Computational notebook: a nanobody against a DUF7660 domain-containing protein

The target was a DUF7660 domain-containing protein from Bacteroidaceae, with this sequence: MTMDCISKRIEEISSKKAFLAFLDELNSSFLKNSEEWENRTIDEFLNAMQSWIEDYSSSEFNDIDWGKVDYSLLARILYMGKIYE
The binder was a nanobody, numbered here simply by position along its chain, and it started as: QVQLVESGGGLVRTGGSLRLSCAASGSTFGLGSMKWYRQAPGLQREWIATISRRGTVRYASSVEGRFTGSRENEETVYLYLNNLEPEDTAVYYCEVFPQFQLETYWGQGTQVTVSS

Folding the sequences together gives this model.
């Protein structure tokens, strides 16, 4: 399954069950295709999450209420850990 | 909205070379890495190369040493295919996931056919 399937589903993640399935898919992506990841070490992944949060929240594209964390936002942050540069 | 257009495919003989292009247009603010994939008939789509925003390139082991990626600017990347083999026959696709959007964009692909 391509990465575009994972990204399309992020906005639909609204339950613990859906979030656990997302984590499984994200982990499987690394195990099967880690060469595709922009960030392949723990420190790179964590830095990417932090940098994306800082950049996105201050951008004109910000549509997120950062005072309210839900499963969809958490999944999005984790996904950006994979791809944000 | 981002549109990606691949071009440069064609029919070549074994050992031949091609240059593929991928050009993005539309709302191209915040494009990150641009990626090359290919899909042969009956197989899953295979990652080939990632060309970072700054032009750094990573390759799948199956093509390293034969393929070279480059980036002209934020919207345009190339993939140089050298020493082509029949197993390289596939539709080649470009993908981008803009960093401030939750949408992935793909082109329609360009066919590469390598005859023996």
């Amino acid at each position: 399954m391509t990465m575009d399937c994972i990204s399309k589903r992020i906005e639909e993640i609204s339950s613990k069950k859906a979030f656990l399935a997302f984590l499984d898919e994200l982990n499987s992506s690394f195990l099967k295709n880690s060469e595709e990841w922009e960030n392949r070490t723990i420190d790179e992944f964590l830095n990417a999450m932090q940098s994306w949060i800082e950049d996105y929240s201050s951008s004109e594209f910000n549509d997120i209420d950062w005072g309210k964390v839900d499963y969809s936002l958490l999944a999005r942050i984790l996904y950006m850990g994979k791809i944000y540069e | 909205q981002v549109q990606l257009v691949e071009s440069g495919g064609g029919l070549v003989r074994t050992g031949g070379s091609l240059r593929l292009s991928c050009a993005a247009s539309g709302s191209t603010f915040g494009l990150g890495s641009m990626k090359w994939y290919r899909q042969a008939p009956g197989l899953q789509r295979e990652w080939i190369a990632t060309i970072s925003r700054r032009g750094t390139v990573r390759y799948a082991s199956s093509v390293e040493g034969r393929f070279t990626g480059s980036r002209e600017n934020e919207e345009t990347v190339y993939l140089y295919l050298n020493n082509l083999e029949p197993e390289d026959t596939a539709v080649y696709y470009c993908e981008v996931f803009p960093q401030f959007q939750l949408e992935t964009y793909w082109g329609q692909g360009t066919q590469v056919t390598v005859s023996s």
Every structure and every binding outcome below was computed from a modelled interface, and none was measured.

The first design carried two swaps, S52T in CDR2 and F97I in CDR3. The predicted affinity flag was flat, so the starting sequence stayed the current lead. F97 had rested against the target's S7, Y79, M80 and I83, while I97 kept only I83. T52, like S52, made only slight contact, near the target's E38 and E85. Isoleucine is smaller than phenylalanine and lacks its ring, which may explain the thinner contact, but the contacts do not explain why the prediction held level.

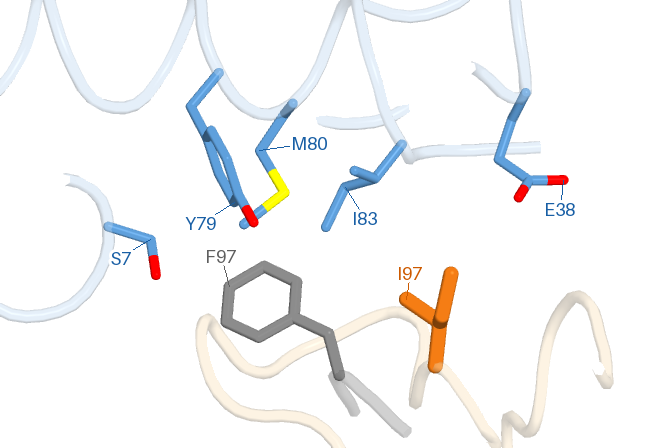
Close-up of F97I, old side chain gray and new one orange, with target residues S7, E38, Y79, M80 and I83 in blue. Each close-up shows one of several predicted models, with close polar atoms joined by dashes; the discussion ignores those that don't recur across predictions.

The next design altered the binder by one CDR2 swap, T50R. Its predicted grip on the target was tightened, and T50R was carried forward in a new current lead. T50 had only brushed the target's E38. R50 lay against that residue and formed a salt bridge with it, so the gain probably came from placing a positive charge beside a negative one. Nearby, the binder's K35 also picked up a salt bridge, to the target's E36.

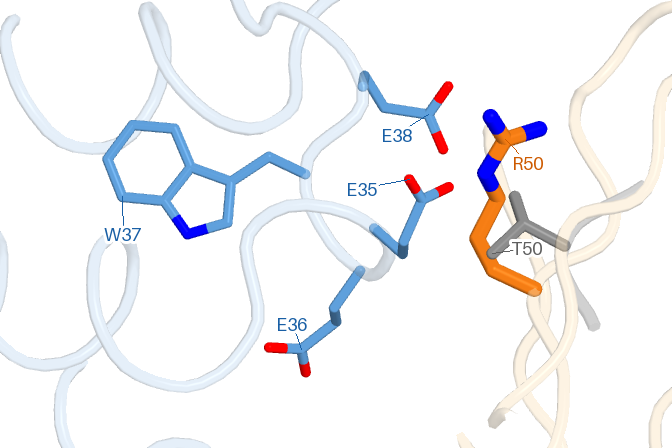
Close-up of T50R with target residues E35, E36, W37 and E38.

Then came an entry for R53L in CDR2 with L102V in CDR3; relative to the current lead, predicted binding deteriorated, and neither swap was kept. R53 had held the target's E85 through its backbone and its side chain. L53 kept only the backbone hydrogen bond. L102 had touched I10, E11 and R76 on the target, and V102 lost I10. Both new side chains are shorter, which probably cost contact, though the pair cannot show which loss mattered more.

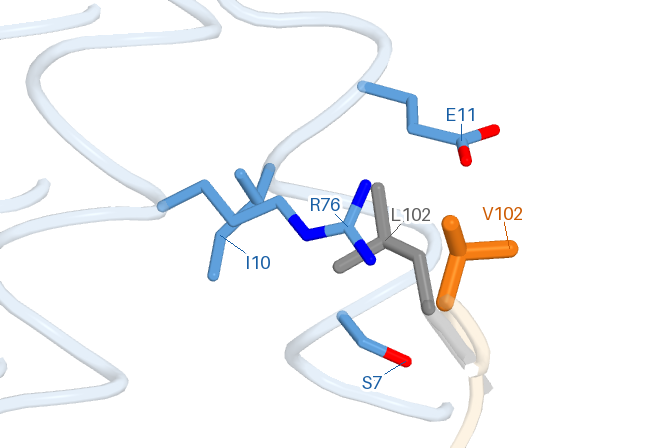
Close-up of L102V with target residues S7, I10, E11 and R76.

Two CDR2 swaps followed, R53Y and R58D. The predicted affinity flag was down, and by a large margin, so the current lead stood. R58 had made a salt bridge with the target's E35, bonded to the backbone of W37 and lain against R40, despite the like charge there. The model could not place Y53 or D58 reliably. An aspartate near E35 and E38 would set negative against negative, a likely part of the trouble, but R53Y changed at the same time.

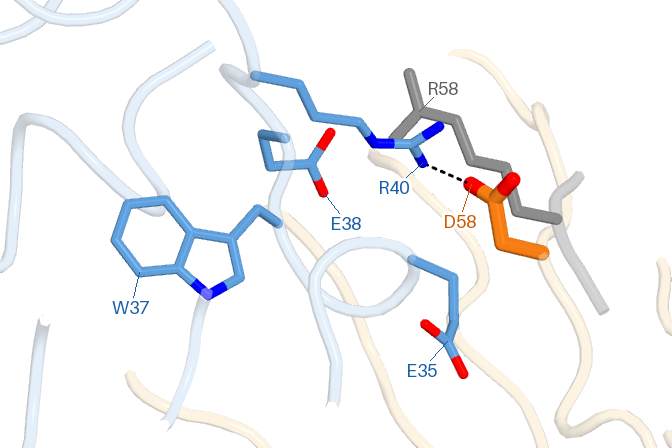
Close-up of R58D with target residues E35, W37, E38 and R40.

The binder was next altered by F29L in CDR1 and L102V in CDR3. Its predicted grip was loosened, and the current lead was unchanged. F29 had sat against the target's F61, and L102 against I10, E11 and R76. Neither replacement had a dependable modelled position, so its new contacts are unknown. Leucine cannot offer F61 an aromatic ring and valine is smaller than leucine; either change may have contributed.

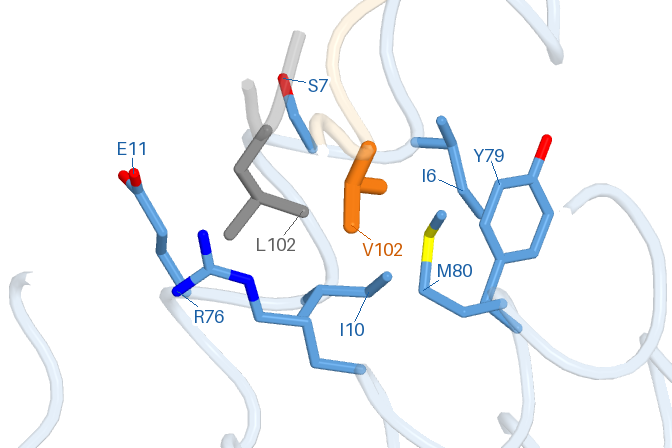
Close-up of L102V with target residues I6, S7, I10, E11, R76, Y79 and M80.

The entry after that was G32E in CDR1 with R50Y in CDR2; relative to the current lead, predicted binding deteriorated greatly, and both swaps were dropped. G32 had grazed the target's E85, while R50 held its salt bridge with E38. The model gave no trustworthy placement for E32 or Y50. The pair removed a positive charge and added a negative one near an acidic patch, which plausibly hurt, though the shares cannot be divided.

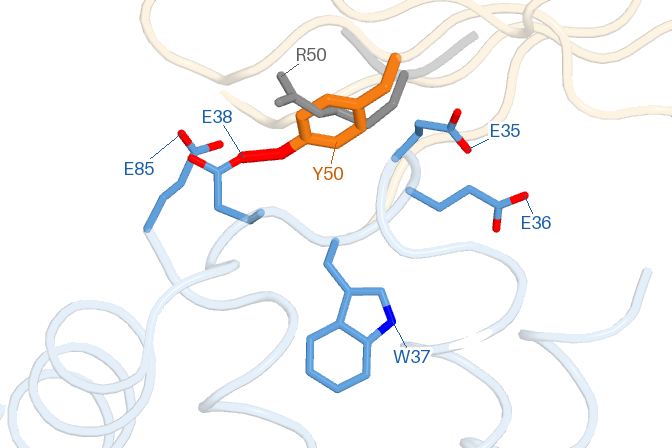
Close-up of R50Y with target residues E35, E36, W37, E38 and E85.

A related design paired G32L in CDR1 with R50K in CDR2. The predicted affinity flag was down, and the current lead stayed. The positions being replaced had the same contacts as before: a light touch on the target's E85 from G32, and the salt bridge to E38 from R50. L32 and K50 were not placed with confidence. Lysine keeps the positive charge, so lost charge cannot be the reason here, and the contacts do not say whether position 32 or 50 was to blame.

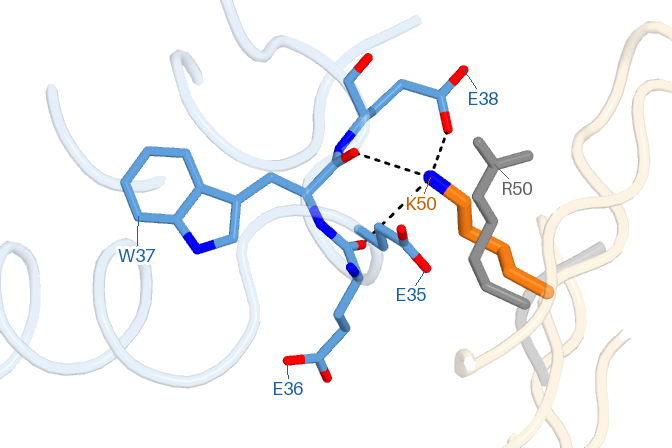
Close-up of R50K with target residues E35, E36, W37 and E38.

Next the binder was altered by S52G in CDR2 and F97M in CDR3. Its predicted grip was loosened, and the current lead remained. S52 had made only slight contact with the target's E38 and E85, whereas F97 lay against Y79, M80 and I83. No reliable pose was available for G52 or M97. Methionine is greasy but not aromatic, so it may have filled the space by Y79 less well; the S52G change leaves that uncertain.

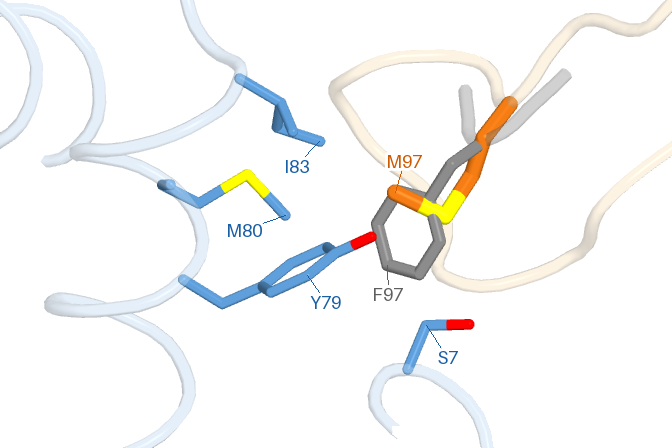
Close-up of F97M with target residues S7, Y79, M80 and I83.

The following entry was S33H in CDR1 with F97Y in CDR3; relative to the current lead, predicted binding deteriorated greatly, and neither swap went forward. S33 had bonded to the target's E38 and E85 through its side chain, and to E85 again through its backbone. F97 had covered Y79, M80 and I83. The new side chains could not be located confidently. Histidine is much bulkier than serine and may not have fitted, but tyrosine's added hydroxyl is an equally open suspect.

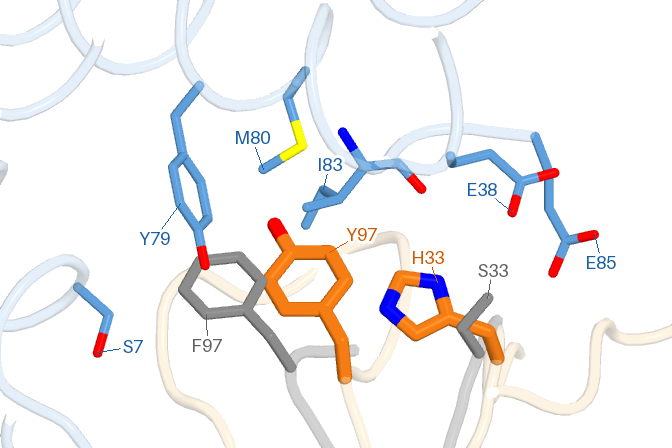
Close-up of F97Y and S33H with target residues S7, E38, Y79, M80, I83 and E85.

A single CDR1 swap, F29Y, came next. The predicted affinity flag was flat, and the current lead was kept. Y29 rested on the target's F61 just as F29 had. Both side chains are aromatic, which probably explains why the contact survived. Elsewhere, the side chain of the binder's Q99 lost its hydrogen bond to the backbone of E85, without a visible cost in the prediction.

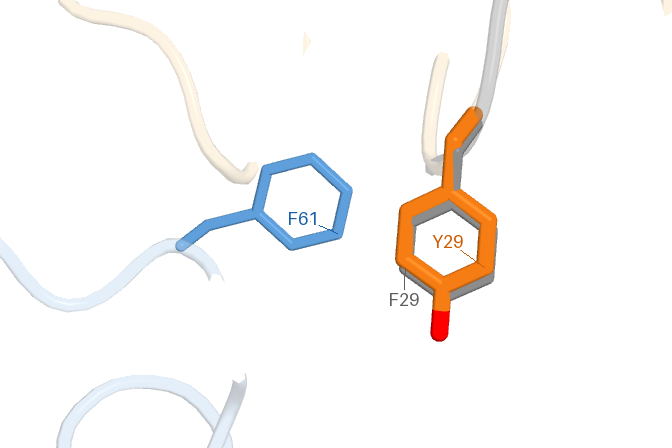
Close-up of F29Y with target residue F61.

The binder was then altered by R58P in CDR2 and F100Y in CDR3. Its predicted grip was loosened, and the current lead stood. R58 had contributed the salt bridge to the target's E35 and the bond to the backbone of W37. F100 had nestled among W52, Y56, F61 and Y84. Neither P58 nor Y100 was modelled dependably. Proline has no charge to offer E35, a probable loss, but the effect of Y100 could not be separated from it.

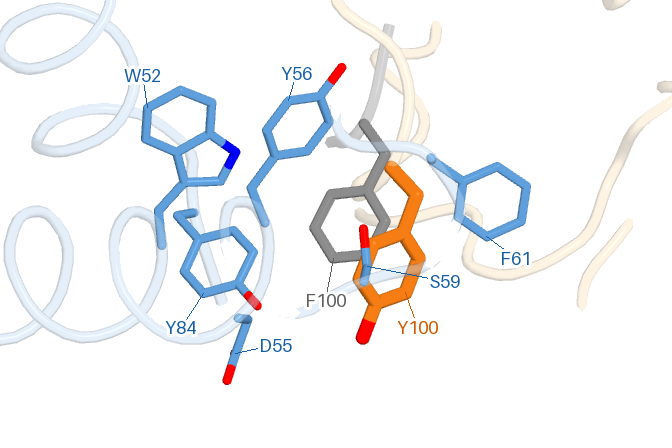
Close-up of F100Y with target residues W52, D55, Y56, S59, F61 and Y84.

The entry for K35P, alone in CDR1, was next; relative to the current lead, predicted binding deteriorated, and K35 was retained. K35 had lain against the target's E36 and formed a salt bridge with it. P35 had no steady contact with the target. The binder's S33 also lost its side-chain bonds to E38 and E85, and Y37 lost its bond to E36, while R50 gained one to the backbone of E36. Proline is uncharged and rigid, so it may have disturbed its neighbours as well as giving up the salt bridge.

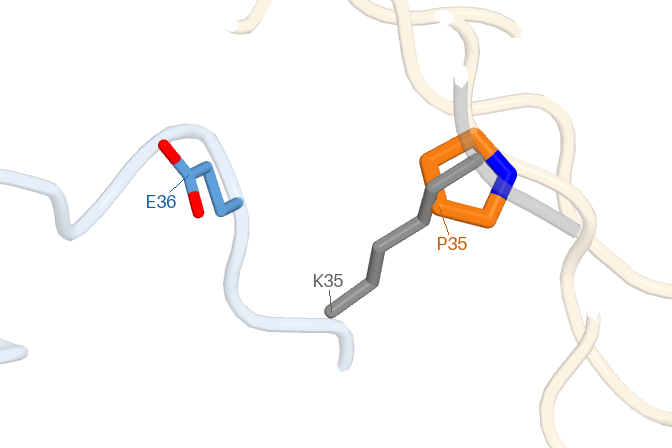
Close-up of K35P with target residue E36.

Two CDR2 swaps were then combined, R50T and R58K. The predicted affinity flag was down, again by a large margin, and the current lead was unchanged. R50T gave up the residue that had paired with the target's E38, and R58K replaced the one that had engaged E35, R40 and the backbone of W37. The model left both new side chains uncertain. Losing the charge at position 50 probably hurt, in keeping with the earlier gain from T50R, but the part played by K58 is unknown.

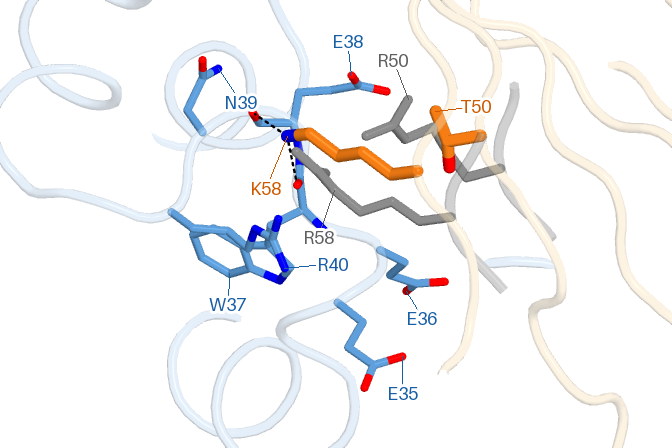
Close-up of R58K and R50T with target residues E35, E36, W37, E38, N39 and R40.

The binder was next altered by F29R in CDR1 and F100G in CDR3. Its predicted grip was loosened, and neither swap was adopted. F29 had rested on the target's F61, and F100 had touched W52, Y56, F61 and Y84. The replacements had no dependable pose. Together the swaps removed two aromatic rings from the neighbourhood of F61, a likely reason for the drop, without showing which ring counted more.

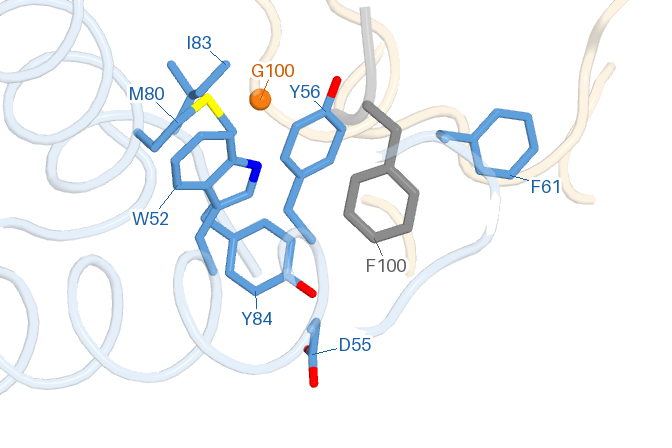
Close-up of F100G, with the variant laid onto the earlier design's pose, and target residues W52, D55, Y56, F61, M80, I83 and Y84.

An entry for two CDR3 swaps followed, Q99W and L102F; relative to the current lead, predicted binding improved, and both joined T50R in a new current lead. Q99 had touched the target's Y84, whereas W99 reached M80, Y84 and E85 and its side chain bonded to the backbone of I83. F102 kept I10 and R76, gave up E11 and gained S7. The larger aromatic side chains probably covered more of the surface, but the gain belongs to the pair.

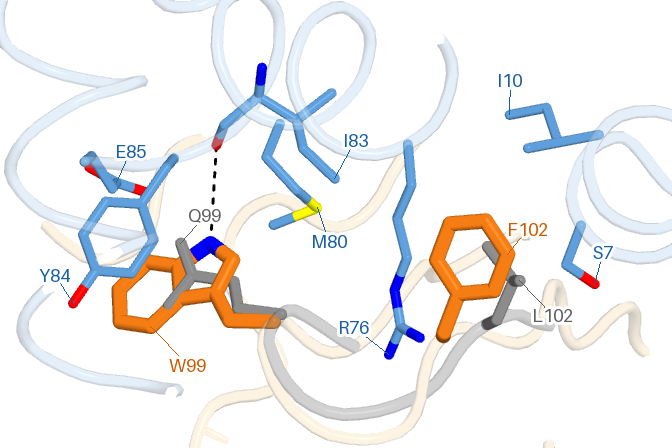
Close-up of Q99W and L102F with target residues S7, I10, R76, M80, I83, Y84 and E85.

F100Y was then tried by itself in CDR3. The predicted affinity flag was down, and F100 was kept. F100 had been in contact with the target's W52, D55, Y56 and F61, while Y100 held on to F61 alone. Tyrosine is nearly the same shape but carries a polar hydroxyl, which may have suited this mostly aromatic spot less well.

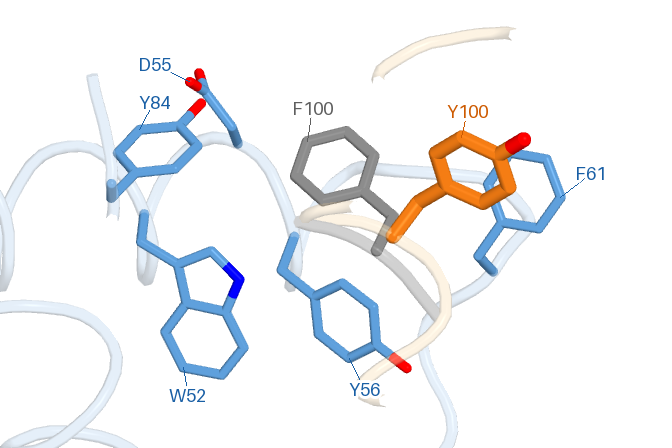
Close-up of F100Y with target residues W52, D55, Y56, F61 and Y84.

The last design altered the binder by W99R and T104H, both in CDR3. Its predicted grip was tightened, and both swaps were carried into the lead. W99 gave up its contacts with the target's M80 and E85 and its bond to the backbone of I83. R99 instead formed a salt bridge with D55 and bonded to Y84. H104 lay against I6 and Y79 and bonded to Y79, where T104 had made only faint contact. The new charge pairing probably helped, though H104 may have done as much. K35 lost its salt bridge to E36 in this model, so that link was not essential to the gain.

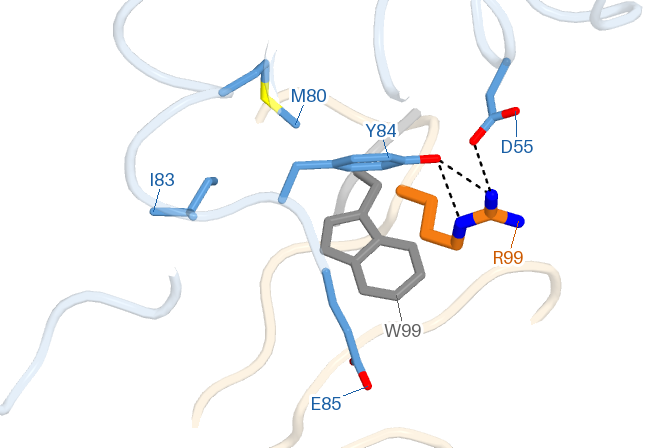
Close-up of W99R with target residues D55, M80, I83, Y84 and E85.

That left the last design as the overall best, predicted to be far better than the start. It carried T50R, Q99R, L102F and T104H, and its sequence was: QVQLVESGGGLVRTGGSLRLSCAASGSTFGLGSMKWYRQAPGLQREWIARISRRGTVRYASSVEGRFTGSRENEETVYLYLNNLEPEDTAVYYCEVFPRFQFEHYWGQGTQVTVSS

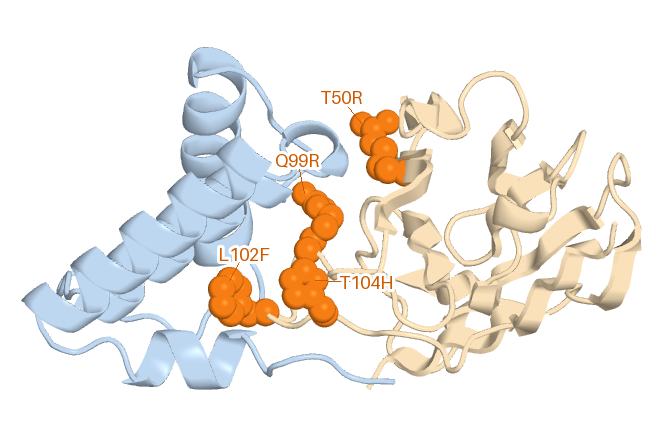
The whole final complex, target pale blue and binder pale orange, with the side chains that differ from the start as orange spheres.

Taken together, the predictions favor a binder that answers two kinds of surface on this target. Around E35, E36 and E38 it is acidic, and positive side chains suit it. Arginine at position 50 has the clearest support, since T50R improved the prediction alone; lysine there fared worse, but only alongside G32L. Arginine is also the safer choice at 58, where aspartate, proline and lysine all came in losing pairs. At 35, proline is best avoided, even though the final model no longer shows K35 touching the target.

The other surface is greasy and aromatic. Phenylalanine at 100 is favored near F61, since tyrosine lost ground there even alone. Position 29 wants an aromatic ring, and phenylalanine and tyrosine were predicted to be equivalent. Phenylalanine at 97 fits beside Y79, M80 and I83; isoleucine was tolerated in a pair, while methionine and tyrosine appeared only in losing ones. At 102, bulk seems to help: phenylalanine came with a gain and valine with two losses, always in company. Arginine at 99, facing D55 and Y84, and histidine at 104, beside I6 and Y79, are favored as a pair. Small residues at 32 and 33 look prudent, as the larger ones tried there all came in losing pairs.